# Design review: an antibody Fv against a DUF5348 protein

The target was a DUF5348 domain-containing protein from Bacillota.

Target sequence: MHHVHQLVYCPSSKRWHAYEGENYCCPILAGDVICIRVQDRYFPARVERDTRWYLLIGDDKFVLHPKQKYDTILLF

Starting Fv: VH: EVQLQQSGAELVKPGSSVKISCKTSGDTFTVDDMNWVKQSHGKSLEWIGNIDLGSGYTRYNQKFKGKATLTVDKSSSTAYIQLNSLTSEDSAVYYCARWIYYADDGTHSLKIYWGQGTTLTVSS VL: DIVMTQSPASLSASVGDTVTITCRASEFIYKRLTWYQQKQGGSPQLLVYAASNLADAVPSRFSGSGSGTQFSLKINRLQPEDFGTYYCQHFYNYTIAFGGGTKLEIK

The predicted pose of the binder on its target:
């Protein structure tokens, strides 16, 4: 289980941040590509921002909910 | 397997325009960008911009805005770069490069496939 | 705009040597860095992504390291096929910048 991170929204910076356990890794930037866990599978997704943060998985848009935490693998 | 085939070498006059094509295998992936890169003789690589092969959304290096236009024709699986108002400084090799992100159960990867390059010579 | 400063610009080495090429980013880029190899007459090929992950089929004698602003590519036990030009690149879809390149020549 190498390099699995948890994405957590930071209200003060208005950015998503990646953590490995309690260890801070990095902020997530618009334009980044990450693998996001949906159920038991990971899917490559492009991170985007307009008025809200969302993921593009193919042509589908999925809004990131600030109170949720997401499992991810960083490709950067 | 993913393959990229670019159109042939171009010899053109200053002030003209050229359109270089990059035909790909047609396979589609969830996240899939076509990047364009310029390499002048004996010089480094310069990023021109990219286009999302699904949506057609484009991003440009500010240096190349007004010079380059990126398009994609989904029906033929072909991406294009158009270069306008050519000068001798546009003489270079131009590459298309497909950045494919995918996930396997237990593995996650990035693959980058390059076209063979297209030599553009702008000469009086 | 992020500037990637690569050094040395050229390097002469013998088969069997170990060499290190460095790349510095003008801003903190975490691990958003790739390395490419370009042989004479060929297209660039991905060697390393995310600063330290070897791309498929890349020999283990290549290793990438670094984070933040300072990055290195190390090549152990140079082989004849390793000579060519190496590029680092800030790997971010909205702002992409290449280093100036390092030409690795046979001594």

All structures and effects on binding were computed rather than measured.

## CDR-H1 and CDR-L3

The first candidate carried H:Asp33Gln + L:Tyr30Glu + L:Tyr94His (H: and L: mark the binder's sequentially numbered heavy and light chains; target residues have no prefix). It ranked far worse than the starting design. H:Asp33 had formed a salt bridge with Arg46, L:Tyr30 had rested against Cys26 and Pro27, and L:Tyr94 had covered Ala30 and Gly31 while hydrogen-bonding to Glu48. No reliable pose emerged, so the damage could not be apportioned.

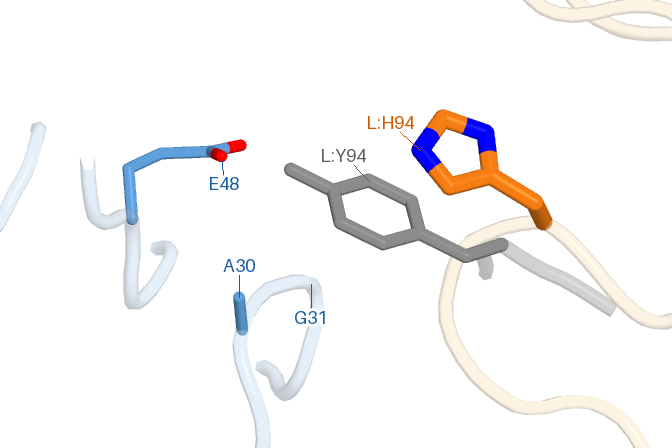
L:Tyr94His overlaid on the earlier pose near Ala30, Gly31 and Glu48, with the old side chain gray, the new one orange and target residues blue. Here and below, any dashes link polar atoms that lie close in one sampled model; a bond that most other predictions lack is treated as absent in the text.

With H:Asp33Pro + L:Asn93Lys, predicted binding was sharply reduced, and the start remained the running best. Again the binder could not be placed reliably. L:Asn93 had no lasting contact to lose, while both candidates so far had removed the negative charge facing Arg46, making that salt bridge a plausible common cause.

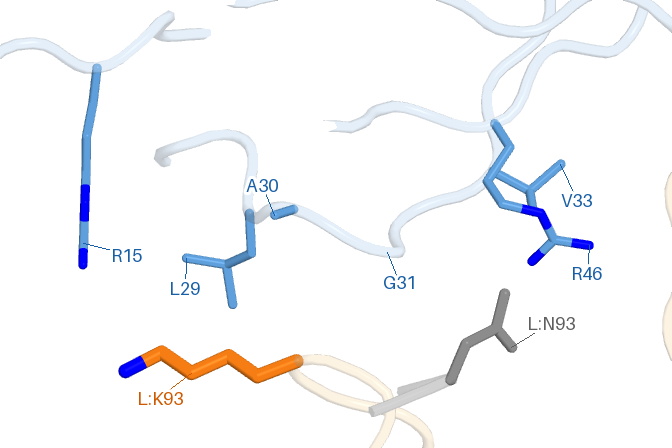
L:Asn93Lys overlaid on the earlier pose, with target Leu29, Ala30, Gly31 and Arg46.

## CDR-H3 and the Cys35 patch

H:Tyr57Arg + H:Gly106Asp + H:His108Leu came out ahead in the prediction and became the running best. H:His108 had lain against Cys35, Tyr42 and Ile73; leucine kept Cys35 and reached Ile34, Leu74 and Leu75 instead. A nonpolar side chain may have suited this hydrophobic surface better. H:Arg57 only grazed Glu48 and Leu56, and H:Asp106 brushed Ile73, while the light chain gained packing on Leu75 and Phe76. No single mutation could be credited.

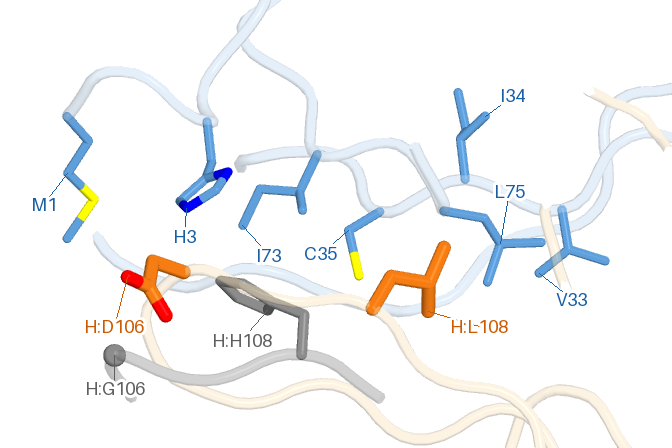
H:His108Leu and H:Gly106Asp, with target Ile34, Cys35, Ile73 and Leu75.

H:Leu108Phe + L:Leu33Phe + L:Tyr94Pro was predicted to stabilize the complex further, and all three mutations were carried forward. In a shifted pose, H:Phe108 settled among His2, Cys35, Tyr42 and Ile73, with a backbone hydrogen bond to His2, and H:Asp52 gained a salt bridge to Arg46. L:Phe33 made no steady contact, and L:Pro94 gave up those of the tyrosine, which were evidently dispensable here. The gain may have come from the broad ring at H:108, the new pose or both.

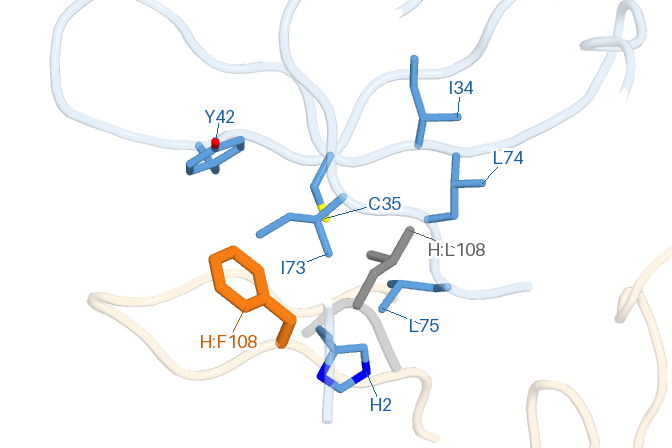
H:Leu108Phe, with target His2, Cys35, Tyr42 and Ile73.

## CDR-L1 and the stretch from Cys25 to Asp32

H:Arg59Leu + L:Tyr30Phe + L:Arg32Met fell far behind the running best in the prediction. L:Arg32 had formed a salt bridge with Asp32, hydrogen-bonded to the Pro27 backbone and leaned on Leu29 and Phe76. Methionine did none of this, and the pose moved. L:Phe30 met Pro27 in place of Cys25, Cys26 and Phe76. Since H:Arg59 had only skimmed the target, the light-chain arginine seemed the greater loss.

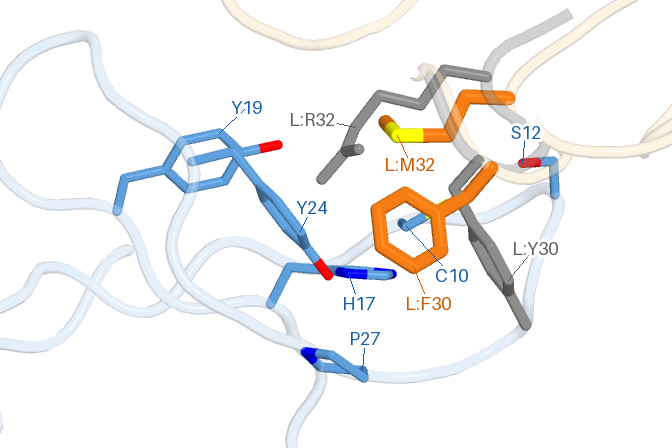
L:Tyr30Phe and L:Arg32Met, with the old binder overlaid on the new pose, and target Tyr19, Tyr24 and Pro27.

A large weakening of binding was predicted for H:Tyr101Val + L:Arg32His + L:Tyr92Val. L:His32 touched Phe76 and hydrogen-bonded to its backbone, but the links to Asp32 and Pro27 were gone, as might be expected of a shorter, mostly neutral side chain. L:Val92 no longer reached Leu29. In CDR-H3, H:Val101 kept Val33 and Pro44 and traded Leu75 for Phe76.

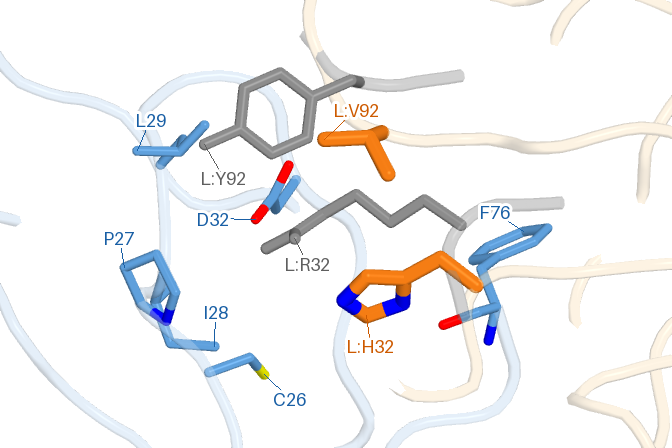
L:Arg32His and L:Tyr92Val, with target Pro27, Leu29, Asp32 and Phe76.

The candidate H:Arg59Tyr + L:Tyr30Leu ranked far worse. Locally the changes looked mild: H:Tyr59 gained a hydrogen bond to Glu48, and L:Leu30 kept Cys26 and Phe76 while losing Cys25. The cost may have been indirect, because L:Arg32 lost its bond to Pro27 and H:Phe108 slid off His2 and Tyr42 toward Val33, Ile34 and Pro44.

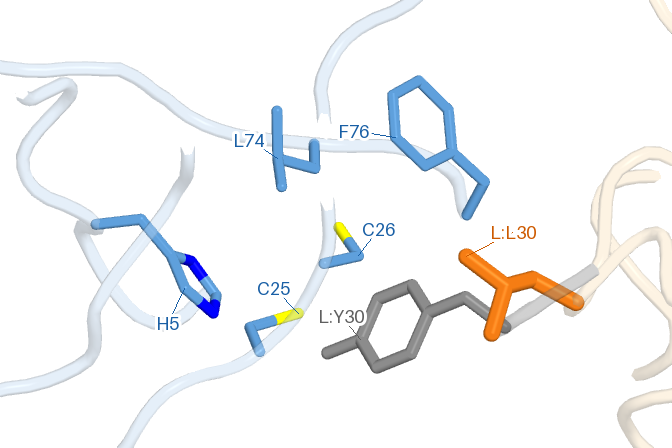
L:Tyr30Leu, with target Cys25, Cys26 and Phe76.

H:Arg59Met + L:Tyr30Phe + L:Asn93Gln left predicted binding essentially unchanged and was not kept. L:Phe30 lay against Cys26 and Pro27. L:Asn93 had by now joined the interface, and glutamine preserved its packing on Leu29 and Gly31 and its bond to the Gly31 backbone, though not the bond to Asp32. Because L:Phe30 and a nonpolar H:59 were tolerated here, L:Arg32Met became the likeliest culprit in the earlier, similar candidate.

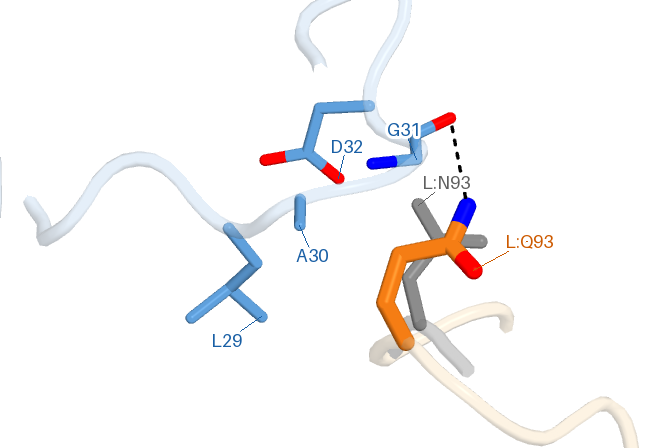
L:Asn93Gln, with target Leu29, Ala30, Gly31 and Asp32.

H:Tyr101Trp + L:Arg32Trp was predicted to destabilize the complex severely. No trustworthy pose was found. Tryptophan could not supply the charge that had paired with Asp32, and two bulky rings may also have crowded the surface around Leu75 and Phe76.

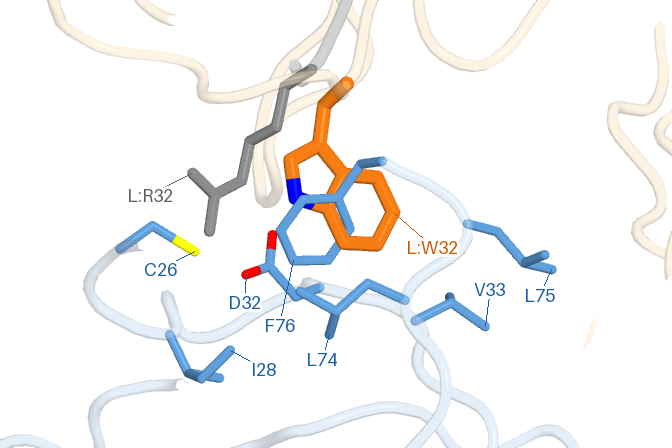
L:Arg32Trp overlaid on the earlier pose, with target Asp32, Leu75 and Phe76.

L:Tyr30Asp + L:Arg32Val came out far behind in the prediction. Without a dependable pose, the reason could only be inferred: CDR-L1 had lost both its aromatic packing and its salt bridge, and now brought a negative charge toward the region of Asp32.

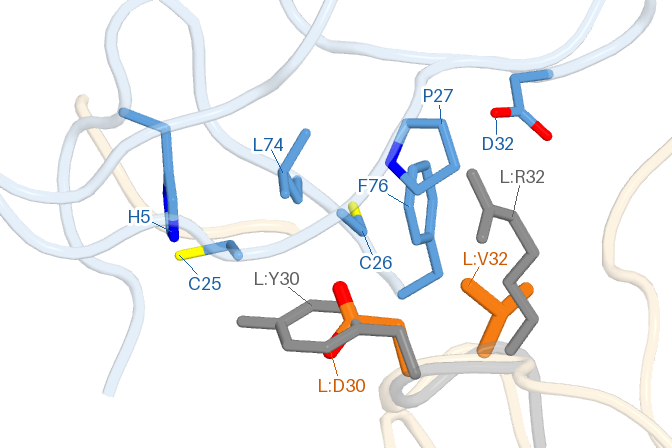
L:Tyr30Asp and L:Arg32Val overlaid on the earlier pose, with target Cys26, Pro27, Asp32 and Phe76.

## The surface around Val33, Pro44 and Leu75

For H:Tyr101Pro + L:Tyr30Arg, predicted binding was greatly reduced. L:Arg30 still touched Cys25 and Cys26 and hydrogen-bonded to the Phe76 backbone. H:Pro101 kept Val33 and Pro44 but lost Leu75. CDR-H1 also loosened, with H:Thr30 leaving Ile57 and H:Val31 leaving Val33 and Pro44. Proline's constrained backbone may have disturbed the neighbouring loop.

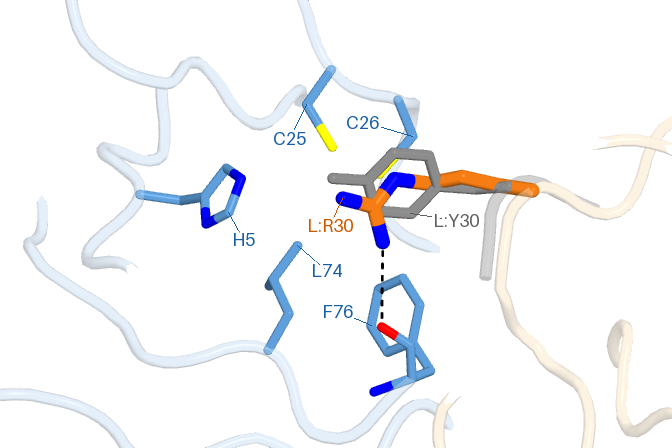
L:Tyr30Arg, with target Cys25, Cys26 and Phe76.

L:Tyr49Leu + L:Asn93His ranked about level with the running best, which stayed in place. The framework residue L:Leu49 packed against Leu75, which tyrosine had only brushed. L:His93, like glutamine before it, kept the Gly31 backbone bond and touched Asp32 without hydrogen-bonding to it. H:Phe108 lost His2 and Tyr42 here too, so that loss alone probably did not explain the earlier drop.

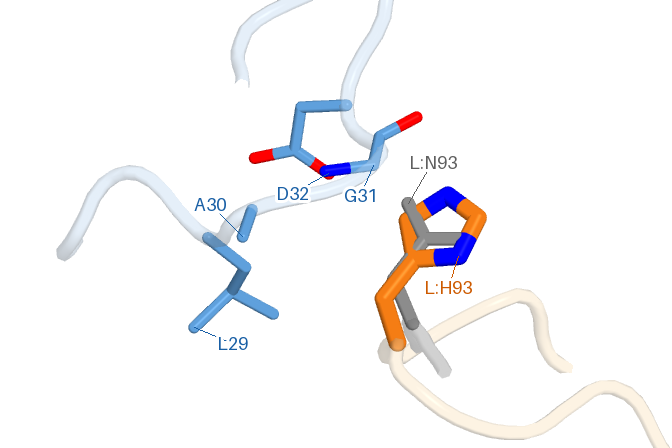
L:Asn93His, with target Leu29, Gly31 and Asp32.

H:Tyr101Arg + L:Ile96Arg was predicted to strengthen binding and became the running best. H:Arg101 kept Val33, Pro44 and Leu75, presumably through its long aliphatic stem, despite sitting near the like charge of Arg46. L:Arg96 made no steady contact, so the mutated residues' own contacts did not explain the gain. It may have arisen nearby, where H:Val31 gained a backbone hydrogen bond to Arg46, H:Asp52 packed against Arg46 and H:Ser55 reached Leu56.

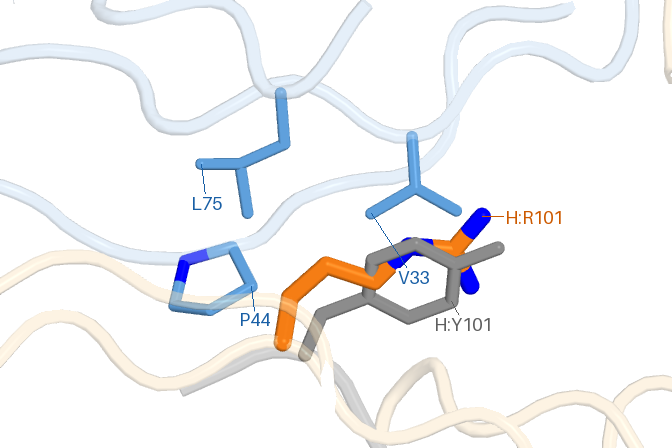
H:Tyr101Arg, with target Val33, Pro44 and Leu75.

## CDR-H2 and the acidic edge

H:Arg59Ile + H:Phe108Ile + L:Tyr30Gly ranked far worse. In the running best, H:Arg59 had come to form a salt bridge with Glu48; isoleucine removed it, and H:Arg57 lost its own bridge to Asp50. H:Ile108 kept Tyr42 and Ile73 but left Cys35, and L:Gly30 had no side chain to cover Cys26 and Pro27. Any of these losses could have contributed.

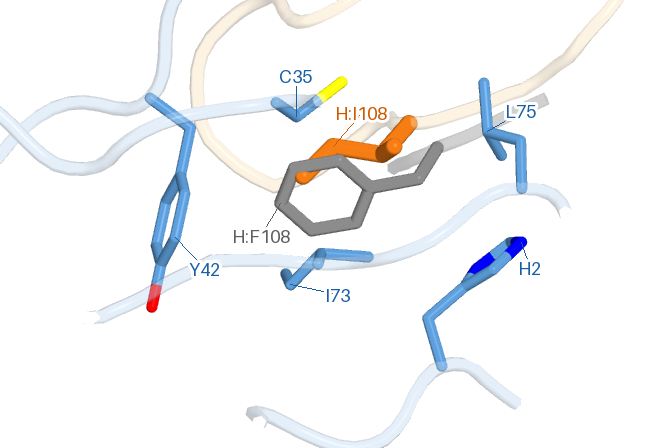
H:Phe108Ile, with target His2, Cys35, Tyr42, Ile73 and Leu75.

H:Arg57Gln + L:Arg32Met was predicted to weaken binding greatly. H:Arg57 had paired with Glu48 and Asp50 and hydrogen-bonded to Tyr54, whereas glutamine scarcely reached Glu48. L:Met32 lay against Cys26 and Phe76 without the polar links to Asp32 and Pro27. Neutral side chains apparently could not replace both charges.

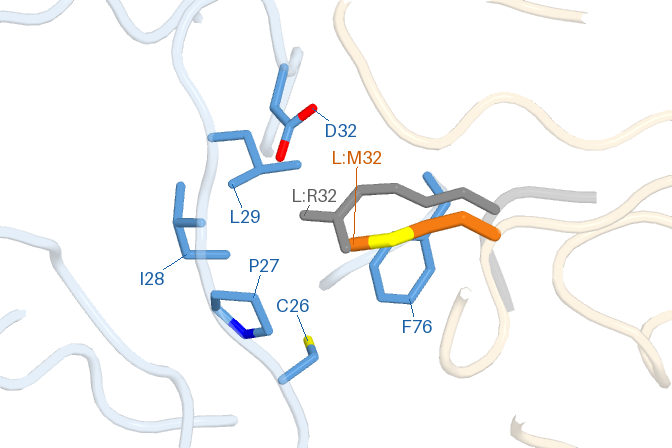
L:Arg32Met, with target Cys26, Pro27, Asp32 and Phe76.

## The whole interface

The best design overall carried H:Tyr57Arg + H:Tyr101Arg + H:Gly106Asp + H:His108Phe + L:Leu33Phe + L:Tyr94Pro + L:Ile96Arg. It ranked far better than the start, and its interface was predicted with confidence.

Final Fv: VH: EVQLQQSGAELVKPGSSVKISCKTSGDTFTVDDMNWVKQSHGKSLEWIGNIDLGSGRTRYNQKFKGKATLTVDKSSSTAYIQLNSLTSEDSAVYYCARWIRYADDDTFSLKIYWGQGTTLTVSS VL: DIVMTQSPASLSASVGDTVTITCRASEFIYKRFTWYQQKQGGSPQLLVYAASNLADAVPSRFSGSGSGTQFSLKINRLQPEDFGTYYCQHFYNPTRAFGGGTKLEIK

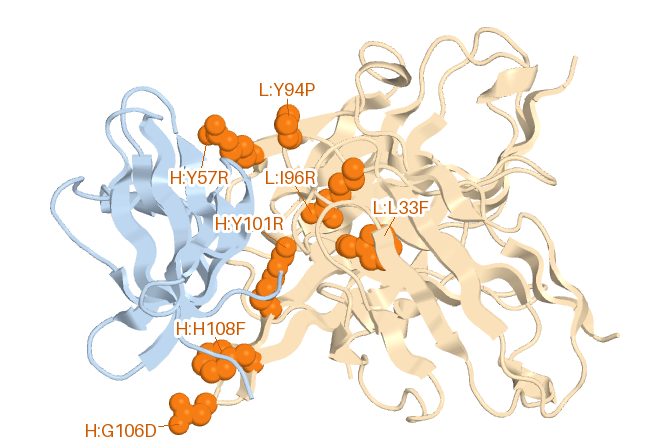
The final complex, with the target pale blue, the binder pale orange and side chains that differ from the start as orange spheres.

The predictions favored matched charges around a hydrophobic centre: L:Arg32 against Asp32, H:Asp33 and H:Asp52 against Arg46, and H:Arg57 and H:Arg59 along the edge formed by Glu48 and Asp50. For packing, they favored phenylalanine at H:108, tyrosine or phenylalanine at L:30, and arginine or tyrosine at H:101 to span Val33, Pro44 and Leu75. L:93 accepted asparagine, glutamine or histidine, each bonding to the Gly31 backbone.

Mutations always came in groups, so these preferences remained inferences. The predictions weighed most consistently against replacing L:Arg32 or removing the ring at L:30. They also disfavored candidates that lost the charge of H:Asp33 or H:Arg57, or placed valine, proline or tryptophan at H:101.